# An antibody Fv against 2-iminobutanoate/2-iminopropanoate deaminase

The starting design was an antibody Fv modelled against a mostly helical patch of 2-iminobutanoate/2-iminopropanoate deaminase. All structures and binding effects here are model predictions, not experimental findings.

Target: MFKVIQTNKVASPLGPYVQGSIFNNIMFISGQIGLNKKYNFLNKNITEETMFILNNINHILQEGEFKVNNIIKTTVYVTDIHDLKKINIAYENFFLNHNSKFPTRSCVQVVNLPYGANLEIEAIAMKNL

Starting design: VH: EVQLVESGGGLVQPGGSLRLSCAASGFTISDYNMSWVRQAPGKGLEWVSVITNRGSIGYADSVKGRFTISRHNSKNTLYLQMNSLRAEDTAVYYCARLGQPDRVWGQGTTVTVSS VL: DIVMTQSPSFLSASVGDRVTITCRASQGIVDYLAWYQQKPGKAPKLLIYAADKLESGVPSRFSGSGSGTEFTLTISSLQPEDFATYYCQQSFSIYSITFGQGTKLEIK

This is the structural model for those sequences.
Amino acid sequence: MFKVIQTNKVASPLGPYVQGSIFNNIMFISGQIGLNKKYNFLNKNITEETMFILNNINHILQEGEFKVNNIIKTTVYVTDIHDLKKINIAYENFFLNHNSKFPTRSCVQVVNLPYGANLEIEAIAMKNL
Amino acid sequence: EVQLVESGGGLVQPGGSLRLSCAASGFTISDYNMSWVRQAPGKGLEWVSVITNRGSIGYADSVKGRFTISRHNSKNTLYLQMNSLRAEDTAVYYCARLGQPDRVWGQGTTVTVSS
Amino acid sequence: DIVMTQSPSFLSASVGDRVTITCRASQGIVDYLAWYQQKPGKAPKLLIYAADKLESGVPSRFSGSGSGTEFTLTISSLQPEDFATYYCQQSFSIYSITFGQGTKLEIK
């Protein structure tokens, strides 16, 4: 059973994608960048940017009736790997704030991200059947 | 029904020690971040310490090295061991669950540090 | 540590008034802000979480707004039971939670 997820609590897609897709008990969440609903970038403080991105992922989860604790995988794309220590602090705070276990994770440095973003995070979530 | 009940407060001399307890019911404390928050007479709220659902611990600078947070999971009880007490530690001490979305507070237990 | 600054520290108002209390964070905290009401001798009571979400059982005359560094608690029509002290609290940093200094709201 396939379902598209979109919420007005997160900026509308800036291209040909949806915010999230559910197939049965699995949700795929498109990469989020530090863009608010007014299309202003939060890119001056990587700690705030990280928390904002993860909070947007949570809005998408909530629209599909998933919880943060359902996240099983994240992928973190950075343009500067030296930010990872600060990103990890905010990332840990996010999952602890939501009473969640940590998911599996990959982190890679890339040359560029869409619209000059510093950070992008995508996620996969799974409910129990 | 979710409830937190603090105990162990009292009058103590400077340099003394006390151990506060917080009994929890209606939820399992090891599943949540559990905090101590204090309020001196006529003053605002001051966070003291946290033990997270993963067992990691944080302290406010004002108590670091003197206070120790812990929990006993089978008793569903949070503790605060307070050593080397000072007059400025005089406060009502609250046990609290402060993570999003649900917050729960106990009624507080009073600690008075006075010579 | 993230410093939370409330304004005003003291407010005198009449029943039926619209009241606004502001909280400013020393760095961006997204929406990781809560508002509490505290009456003398009682534990704080949660009013608003996630900056703008009303806690279950809290009257709809309470509302929250803001994001980033500036946040507002509004009481649209003050009632006698609303005279209390109000605190904001950030949970952006779980290892260093901080509260505003409080706003005492008194009846005129």
């Amino acid at each position: 059973m396939f379902k598209v997820i979109q919420t007005n609590k997160v900026a509308s897609p800036l291209g040909p994608y949806v915010q999230g897709s559910i197939f049965n008990n699995i949700m795929f969440i498109s990469g989020q960048i530090g863009l608010n609903k007014k299309y202003n970038f939060l890119n001056k403080n990587i700690t705030e940017e990280t928390m904002f991105i993860l909070n947007n992922i949570n809005h998408i989860l909530q629209e599909g009736e998933f919880k943060v604790n359902n996240i099983i995988k994240t992928t973190v794309y950075v343009t500067d790997i030296h930010d990872l220590k600060k990103i990890n602090i905010a990332y840990e705070n996010f999952f602890l704030n939501h009473n969640s276990k940590f998911p599996t994770r990959s982190c890679v440095q890339v040359v560029n991200l869409p619209y000059g973003a510093n950070l992008e995070i995508e996620a996969i979530a799974m409910k129990n059947l | 029904e979710v409830q937190l009940v603090e105990s162990g407060g009292g009058l103590v001399q400077p340099g003394g020690s006390l151990r506060l307890s917080c009994a929890a019911s209606g939820f399992t404390i090891s599943d949540y971040n559990m905090s101590w928050v204090r309020q001196a007479p006529g003053k605002g709220l001051e966070w003291v310490s946290v033990i997270t659902n993963r067992g990691s611990i944080g302290y406010a600078d004002s108590v670091k090295g003197r206070f120790t947070i812990s929990r006993h999971n089978s008793k569903n009880t949070l503790y605060l061991q307070m050593n080397s007490l000072r007059a400025e530690d005089t406060a009502v001490y609250y046990c609290a669950r402060l993570g999003q979305p649900d917050r729960v507070w106990g009624q507080g237990t009073t600690v008075t540090v006075s010579s | 540590d993230i410093v939370m600054t409330q304004s005003p520290s003291f407010l005198s108002a009449s029943v039926g008034d619209r009241v606004t209390i502001t909280c400013r964070a020393s760095q961006g905290i997204v929406d990781y802000l809560a508002w509490y009401q505290q009456k003398p001798g009682k534990a704080p009571k949660l009013l608003i979480y996630a900056a703008d979400k009303l806690e279950s059982g809290v009257p709809s005359r309470f509302s929250g707004s803001g994001s980033g560094t500036e946040f507002t608690l509004t009481i649209s029509s003050l009632q006698p039971e609303d005279f209390a002290t109000y605190y904001c609290q950030q949970s952006f940093s779980i290892y260093s939670i901080t509260f505003g200094q409080g706003t005492k709201l008194e009846i005129k």

HC and LC mark the binder's heavy and light chains, with numbering sequential along each chain.

The light chain lay across the helices. LC V30, D31 and Y32 gathered around target M51, F52 and N55, while CDR-L3 stretched from target T47 to E92 and N97. The heavy chain covered a helix end and the following loop: HC T52 and R54 rested on target L96, and HC Y32 and Q100 met target N99.

## CDR-H1, CDR-L1 and CDR-H3

HC Y32F/LC Y32R left the predicted hold on the target far looser than the starting design's. HC Y32 had rested on target N99, while LC Y32 had lain against target M51, N55, N97 and H98, hydrogen bonding to N55. The candidate had no reliable pose, so its contacts were unknown, and the pair alone could not show which substitution mattered.

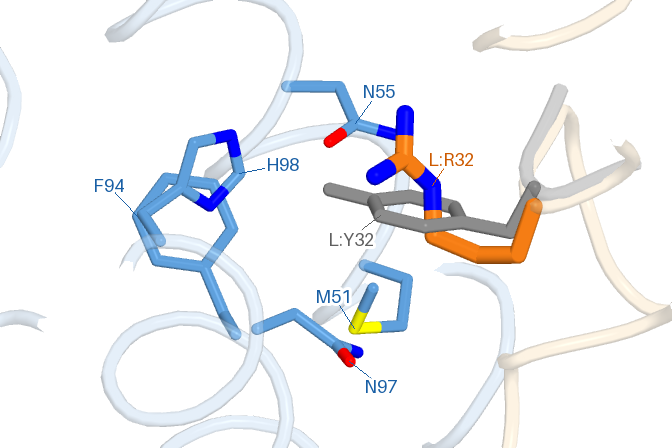
LC Y32R near target M51, N55, N97 and H98, with the old side chain gray, the new one orange and target residues blue. Dashes in these pictures mark polar contacts in a single prediction; the discussion ignores those that don't recur across predictions.

For HC G99N/Q100Y, predicted binding increased. The glycine had only grazed target N97, whereas asparagine packed against it and hydrogen bonded to its backbone and to target N99. HC Y100 kept a backbone hydrogen bond to target N99, lost the one to N97 and settled against H98, which LC Y32 stopped packing against. Either the polar partner or the ring could have helped. Both were carried into the working design.

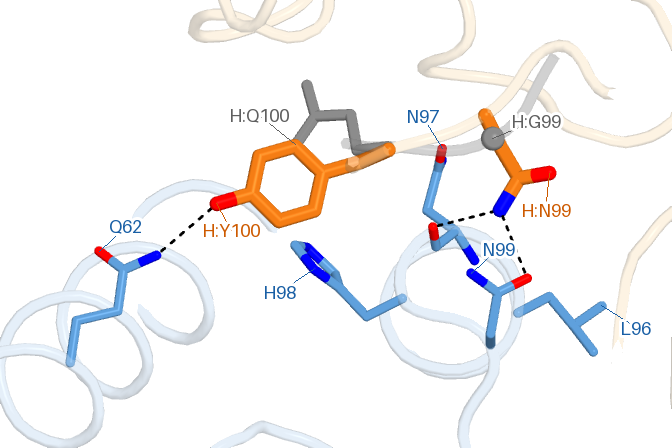
HC G99N/Q100Y beside target N97, H98 and N99.

## CDR-H2 and the helix end

The HC N53L form was predicted to grip more tightly than the working design. Asparagine had skimmed target L96, N99 and S100, but leucine packed against L96 and N99. A nonpolar neighbor probably suited the target's leucine, outweighing a lost backbone hydrogen bond from LC F92 to target N93. The substitution was kept.

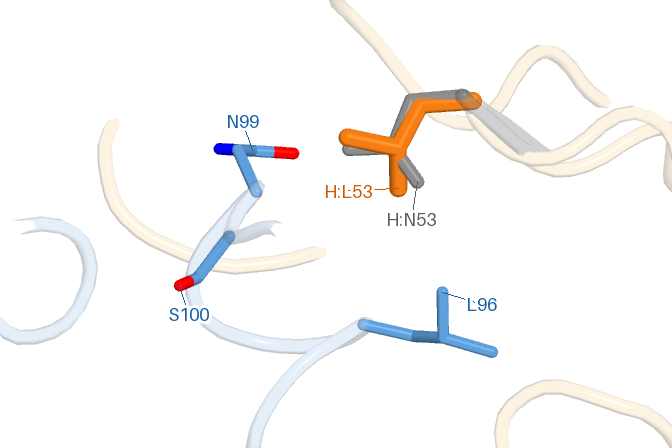
HC N53L beside target L96, N99 and S100.

The binder was next altered by HC Y32M/LC Y95K, and its predicted grip stayed about as it was. Methionine made only glancing contact with target N99, where tyrosine had packed. LC K95 formed a salt bridge with target E92, replacing tyrosine's hydrogen bond and its packing on E92 and L96. The charge pairing may have offset the lost packing. Neither substitution was kept.

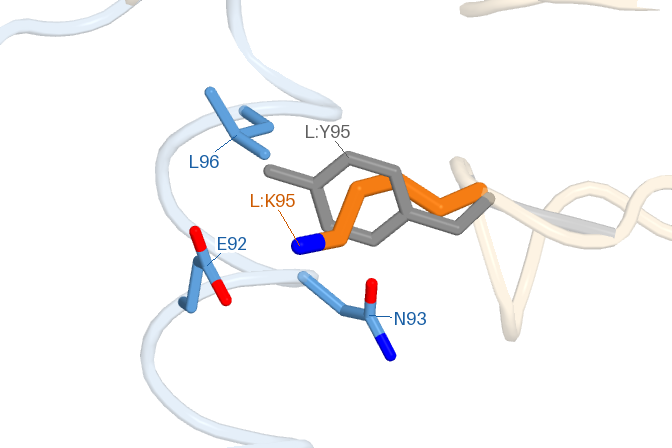
LC Y95K beside target E92, N93 and L96.

## Around target M51, N55 and H98

Computationally, the candidate carrying HC Y100L/LC G28Y bound far less favorably than the working design. Leucine packed on target N97 and H98 but lacked the backbone hydrogen bond to N99. LC Y28 leaned on target E48, which glycine had hardly reached. Meanwhile, LC V30 left target F52 and LC Y32 lost target N55. That suggested a displaced CDR-L1, though neither substitution could be singled out.

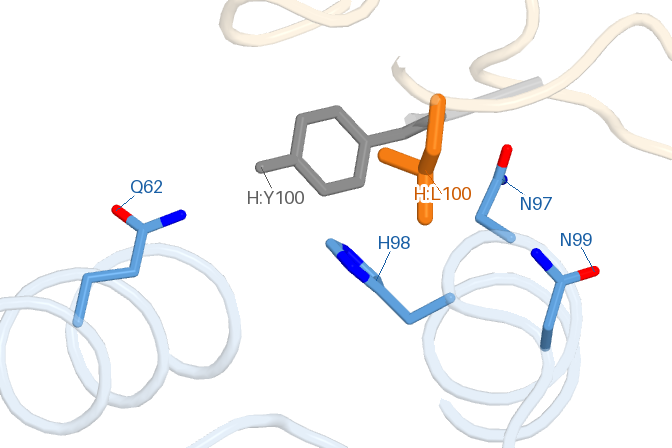
HC Y100L beside target N97, H98 and N99.

Predicted binding under LC Y32Q was severely impaired. In the working design, this tyrosine packed on target M51, N55 and N97 and hydrogen bonded to N55 and H98. Glutamine retained only the M51 contact, and LC S91 lost a hydrogen bond to target N97. A flexible amide apparently could not replace a flat ring with a hydroxyl at its tip.

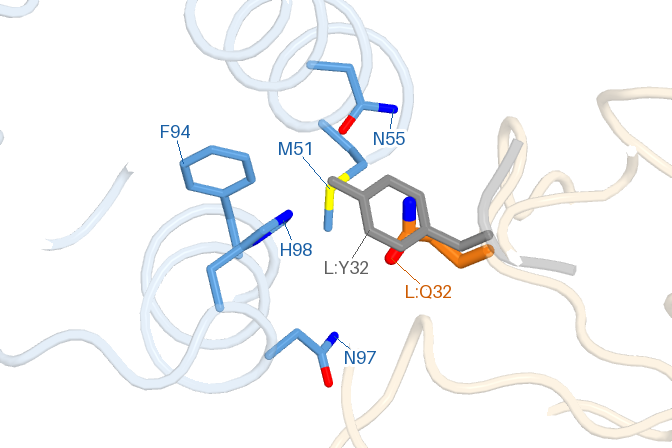
LC Y32Q among target M51, N55, N97 and H98.

HC T52V/LC Y32T left the modelled hold far looser, with no dependable pose to inspect. HC T52 had packed on target L96, and valine is similar in shape. Threonine is much too short to span the LC tyrosine's contacts, making it the likelier cause, although the two were not separated.

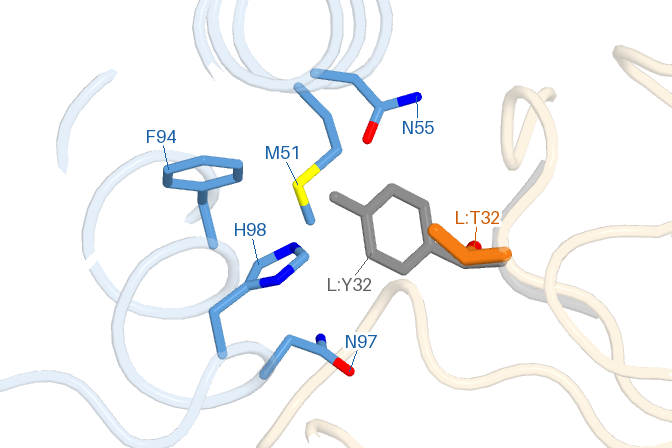
LC Y32T laid onto the earlier design's pose, near target M51, N55, N97 and H98.

With HC L53R/LC D31N, predicted binding fell sharply, and the candidate could not be placed with confidence. The pair put a long, charged side chain where leucine had covered target L96 and N99, and neutralized the aspartate that had hydrogen bonded to target N55. Either could have been responsible.

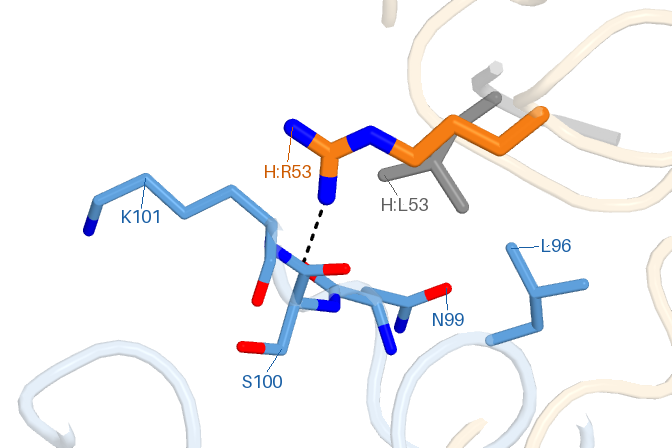
HC L53R near target L96, N99, S100 and K101.

The LC Y32R form, this time with no other substitution, was predicted to grip far less tightly. Again no trustworthy pose emerged. Arginine was thus damaging by itself, plausibly because its flexible, charged side chain fitted poorly where tyrosine had nestled between target M51, N55 and N97.

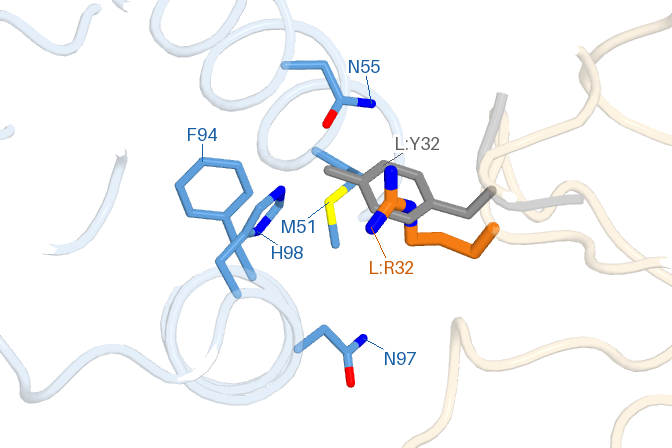
LC Y32R near target M51, N55, F94, N97 and H98.

## CDR-H1 and CDR-L3

The binder was altered by HC D31T, and its computed grip was essentially unchanged. Aspartate and threonine both just brushed target N99, so the charge here seemed to matter little. The working design kept aspartate.

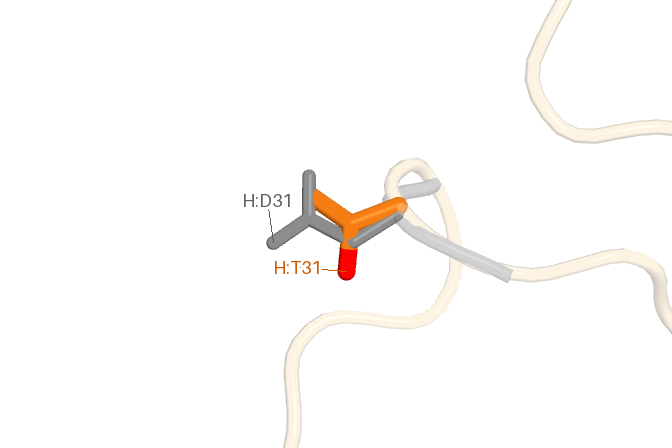
HC D31T, with no target residue close enough to be drawn.

Computationally, LC S93N bound comparably to the working design. Like serine, asparagine only skirted target N93, and the larger side chain found no new partner. It was not carried forward.

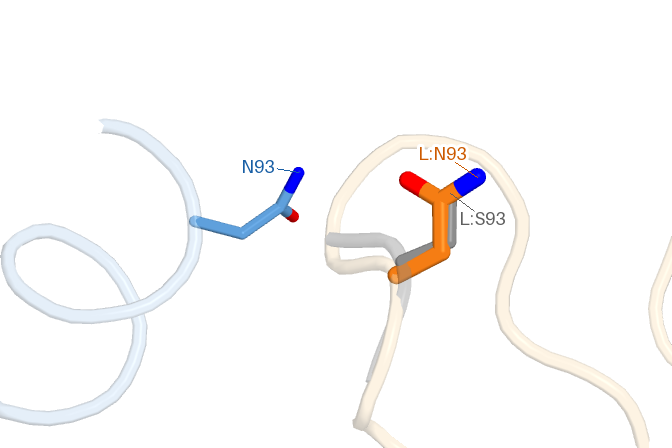
LC S93N beside target N93.

Predicted binding under LC Y95F was impaired. Phenylalanine still packed on target L96, but without the hydroxyl it lost both the hydrogen bond and the packing with target E92. LC S91 also lost a hydrogen bond to target N97. Together with the earlier lysine candidate, this suggested that E92 needed a polar partner.

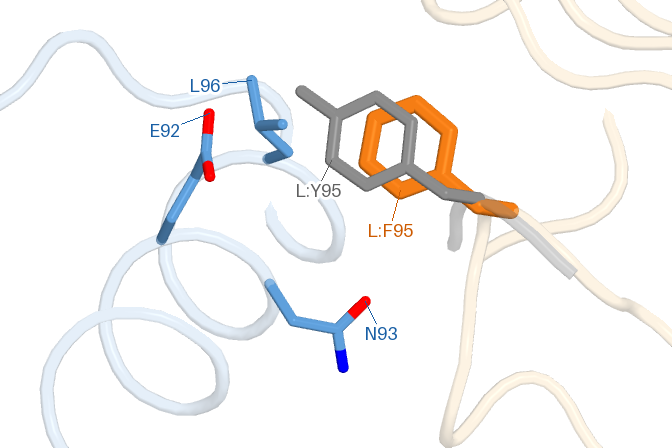
LC Y95F beside target E92, N93 and L96.

## Around target N97

LC S91L left the predicted hold about as it was. The backbone hydrogen bond to target N97 survived, while serine's side-chain hydrogen bond gave way to leucine packing. HC N99 lost its contacts with target N97 but packed on target N99. The exchange looked roughly even, and serine stayed.

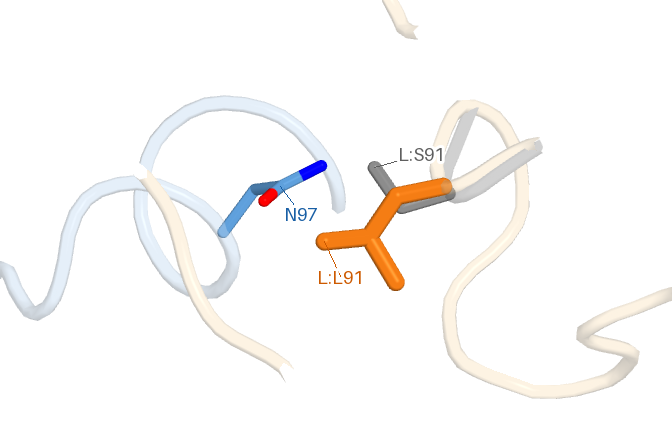
LC S91L beside target N97.

For LC Y32W, the computed change in binding was a large decrease. Tryptophan packed on target M51, N55, N97, F94 and H98 and kept a hydrogen bond to N55. However, the bond to H98 disappeared, as did hydrogen bonds from HC Y100 to target N99 and from LC S91 to target N97. The bulkier ring may have disturbed this polar network despite touching more of the target.

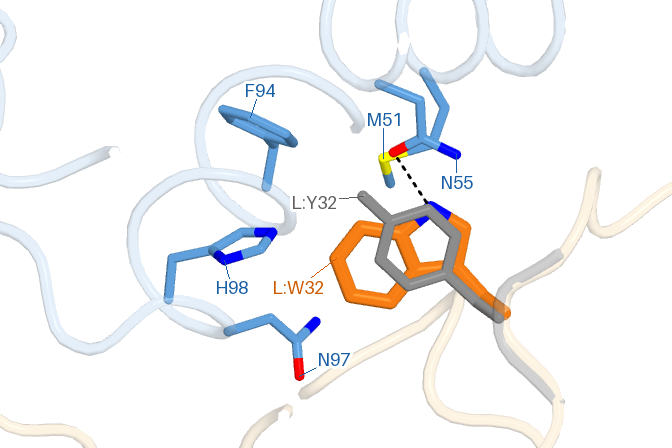
LC Y32W among target M51, N55, F94, N97 and H98.

The HC P101V form was predicted to grip more tightly. Proline had grazed target N99, and valine made no lasting target contact. Next door, HC Y100 traded its backbone hydrogen bond to target N99 for one to N97 and packed there, while HC N99 let go of N97. The benefit was probably indirect, with removal of proline's backbone constraint letting CDR-H3 resettle. Valine joined the working design.

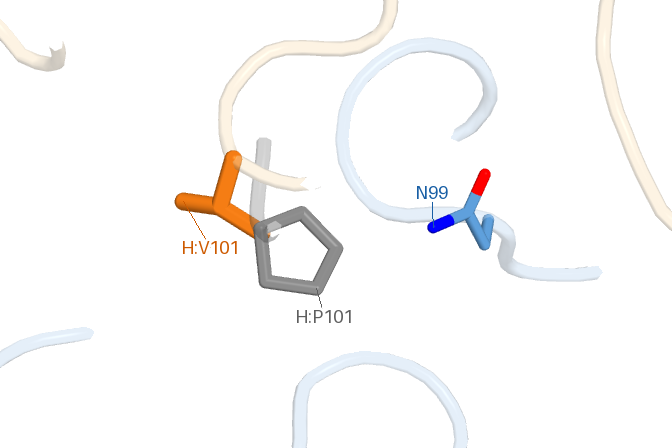
HC P101V near target N99.

The binder was then altered by LC I94V, and its modelled grip stayed much the same. Valine preserved the backbone hydrogen bond to target N93 and the packing on L96, and also leaned on N93. Either branched side chain seemed adequate, and isoleucine remained.

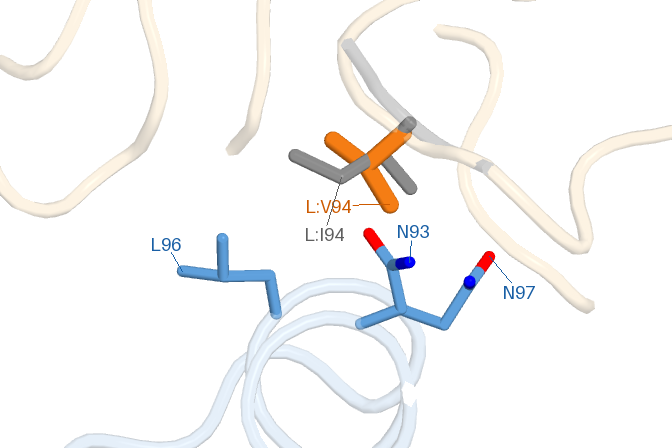
LC I94V beside target N93, L96 and N97.

## The whole interface

The best design carried HC N53L/G99N/Q100Y/P101V with the original light chain. It had a confidently modelled interface and was predicted to bind far better than the start.

Final design: VH: EVQLVESGGGLVQPGGSLRLSCAASGFTISDYNMSWVRQAPGKGLEWVSVITLRGSIGYADSVKGRFTISRHNSKNTLYLQMNSLRAEDTAVYYCARLNYVDRVWGQGTTVTVSS VL: DIVMTQSPSFLSASVGDRVTITCRASQGIVDYLAWYQQKPGKAPKLLIYAADKLESGVPSRFSGSGSGTEFTLTISSLQPEDFATYYCQQSFSIYSITFGQGTKLEIK

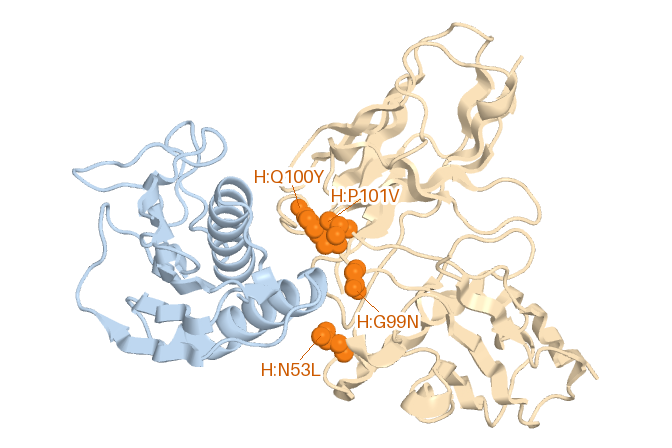
The final complex, with the target pale blue, the binder pale orange and side chains that differ from the start as orange spheres.

On the helices, the predictions favor tyrosine at LC 32, packing on target M51, N55 and N97 and hydrogen bonding to N55 and H98. Glutamine, arginine and tryptophan there are best avoided, and probably threonine too. They also favor a polar partner for target E92 at LC 95: tyrosine, or possibly lysine, over phenylalanine.

Around target L96, the predictions favor nonpolar cover from HC L53 and isoleucine or valine at LC 94. Along target N97 to N99, they favor HC N99 and Y100 together, followed by valine in place of proline. HC 31, LC 91 and LC 93 tolerated the substitutions tried, while HC Y100L/LC G28Y and HC L53R/LC D31N are pairs to avoid. Extra contacts alone did not ensure better predicted binding, particularly when hydrogen bonds around target N55 and H98 were lost.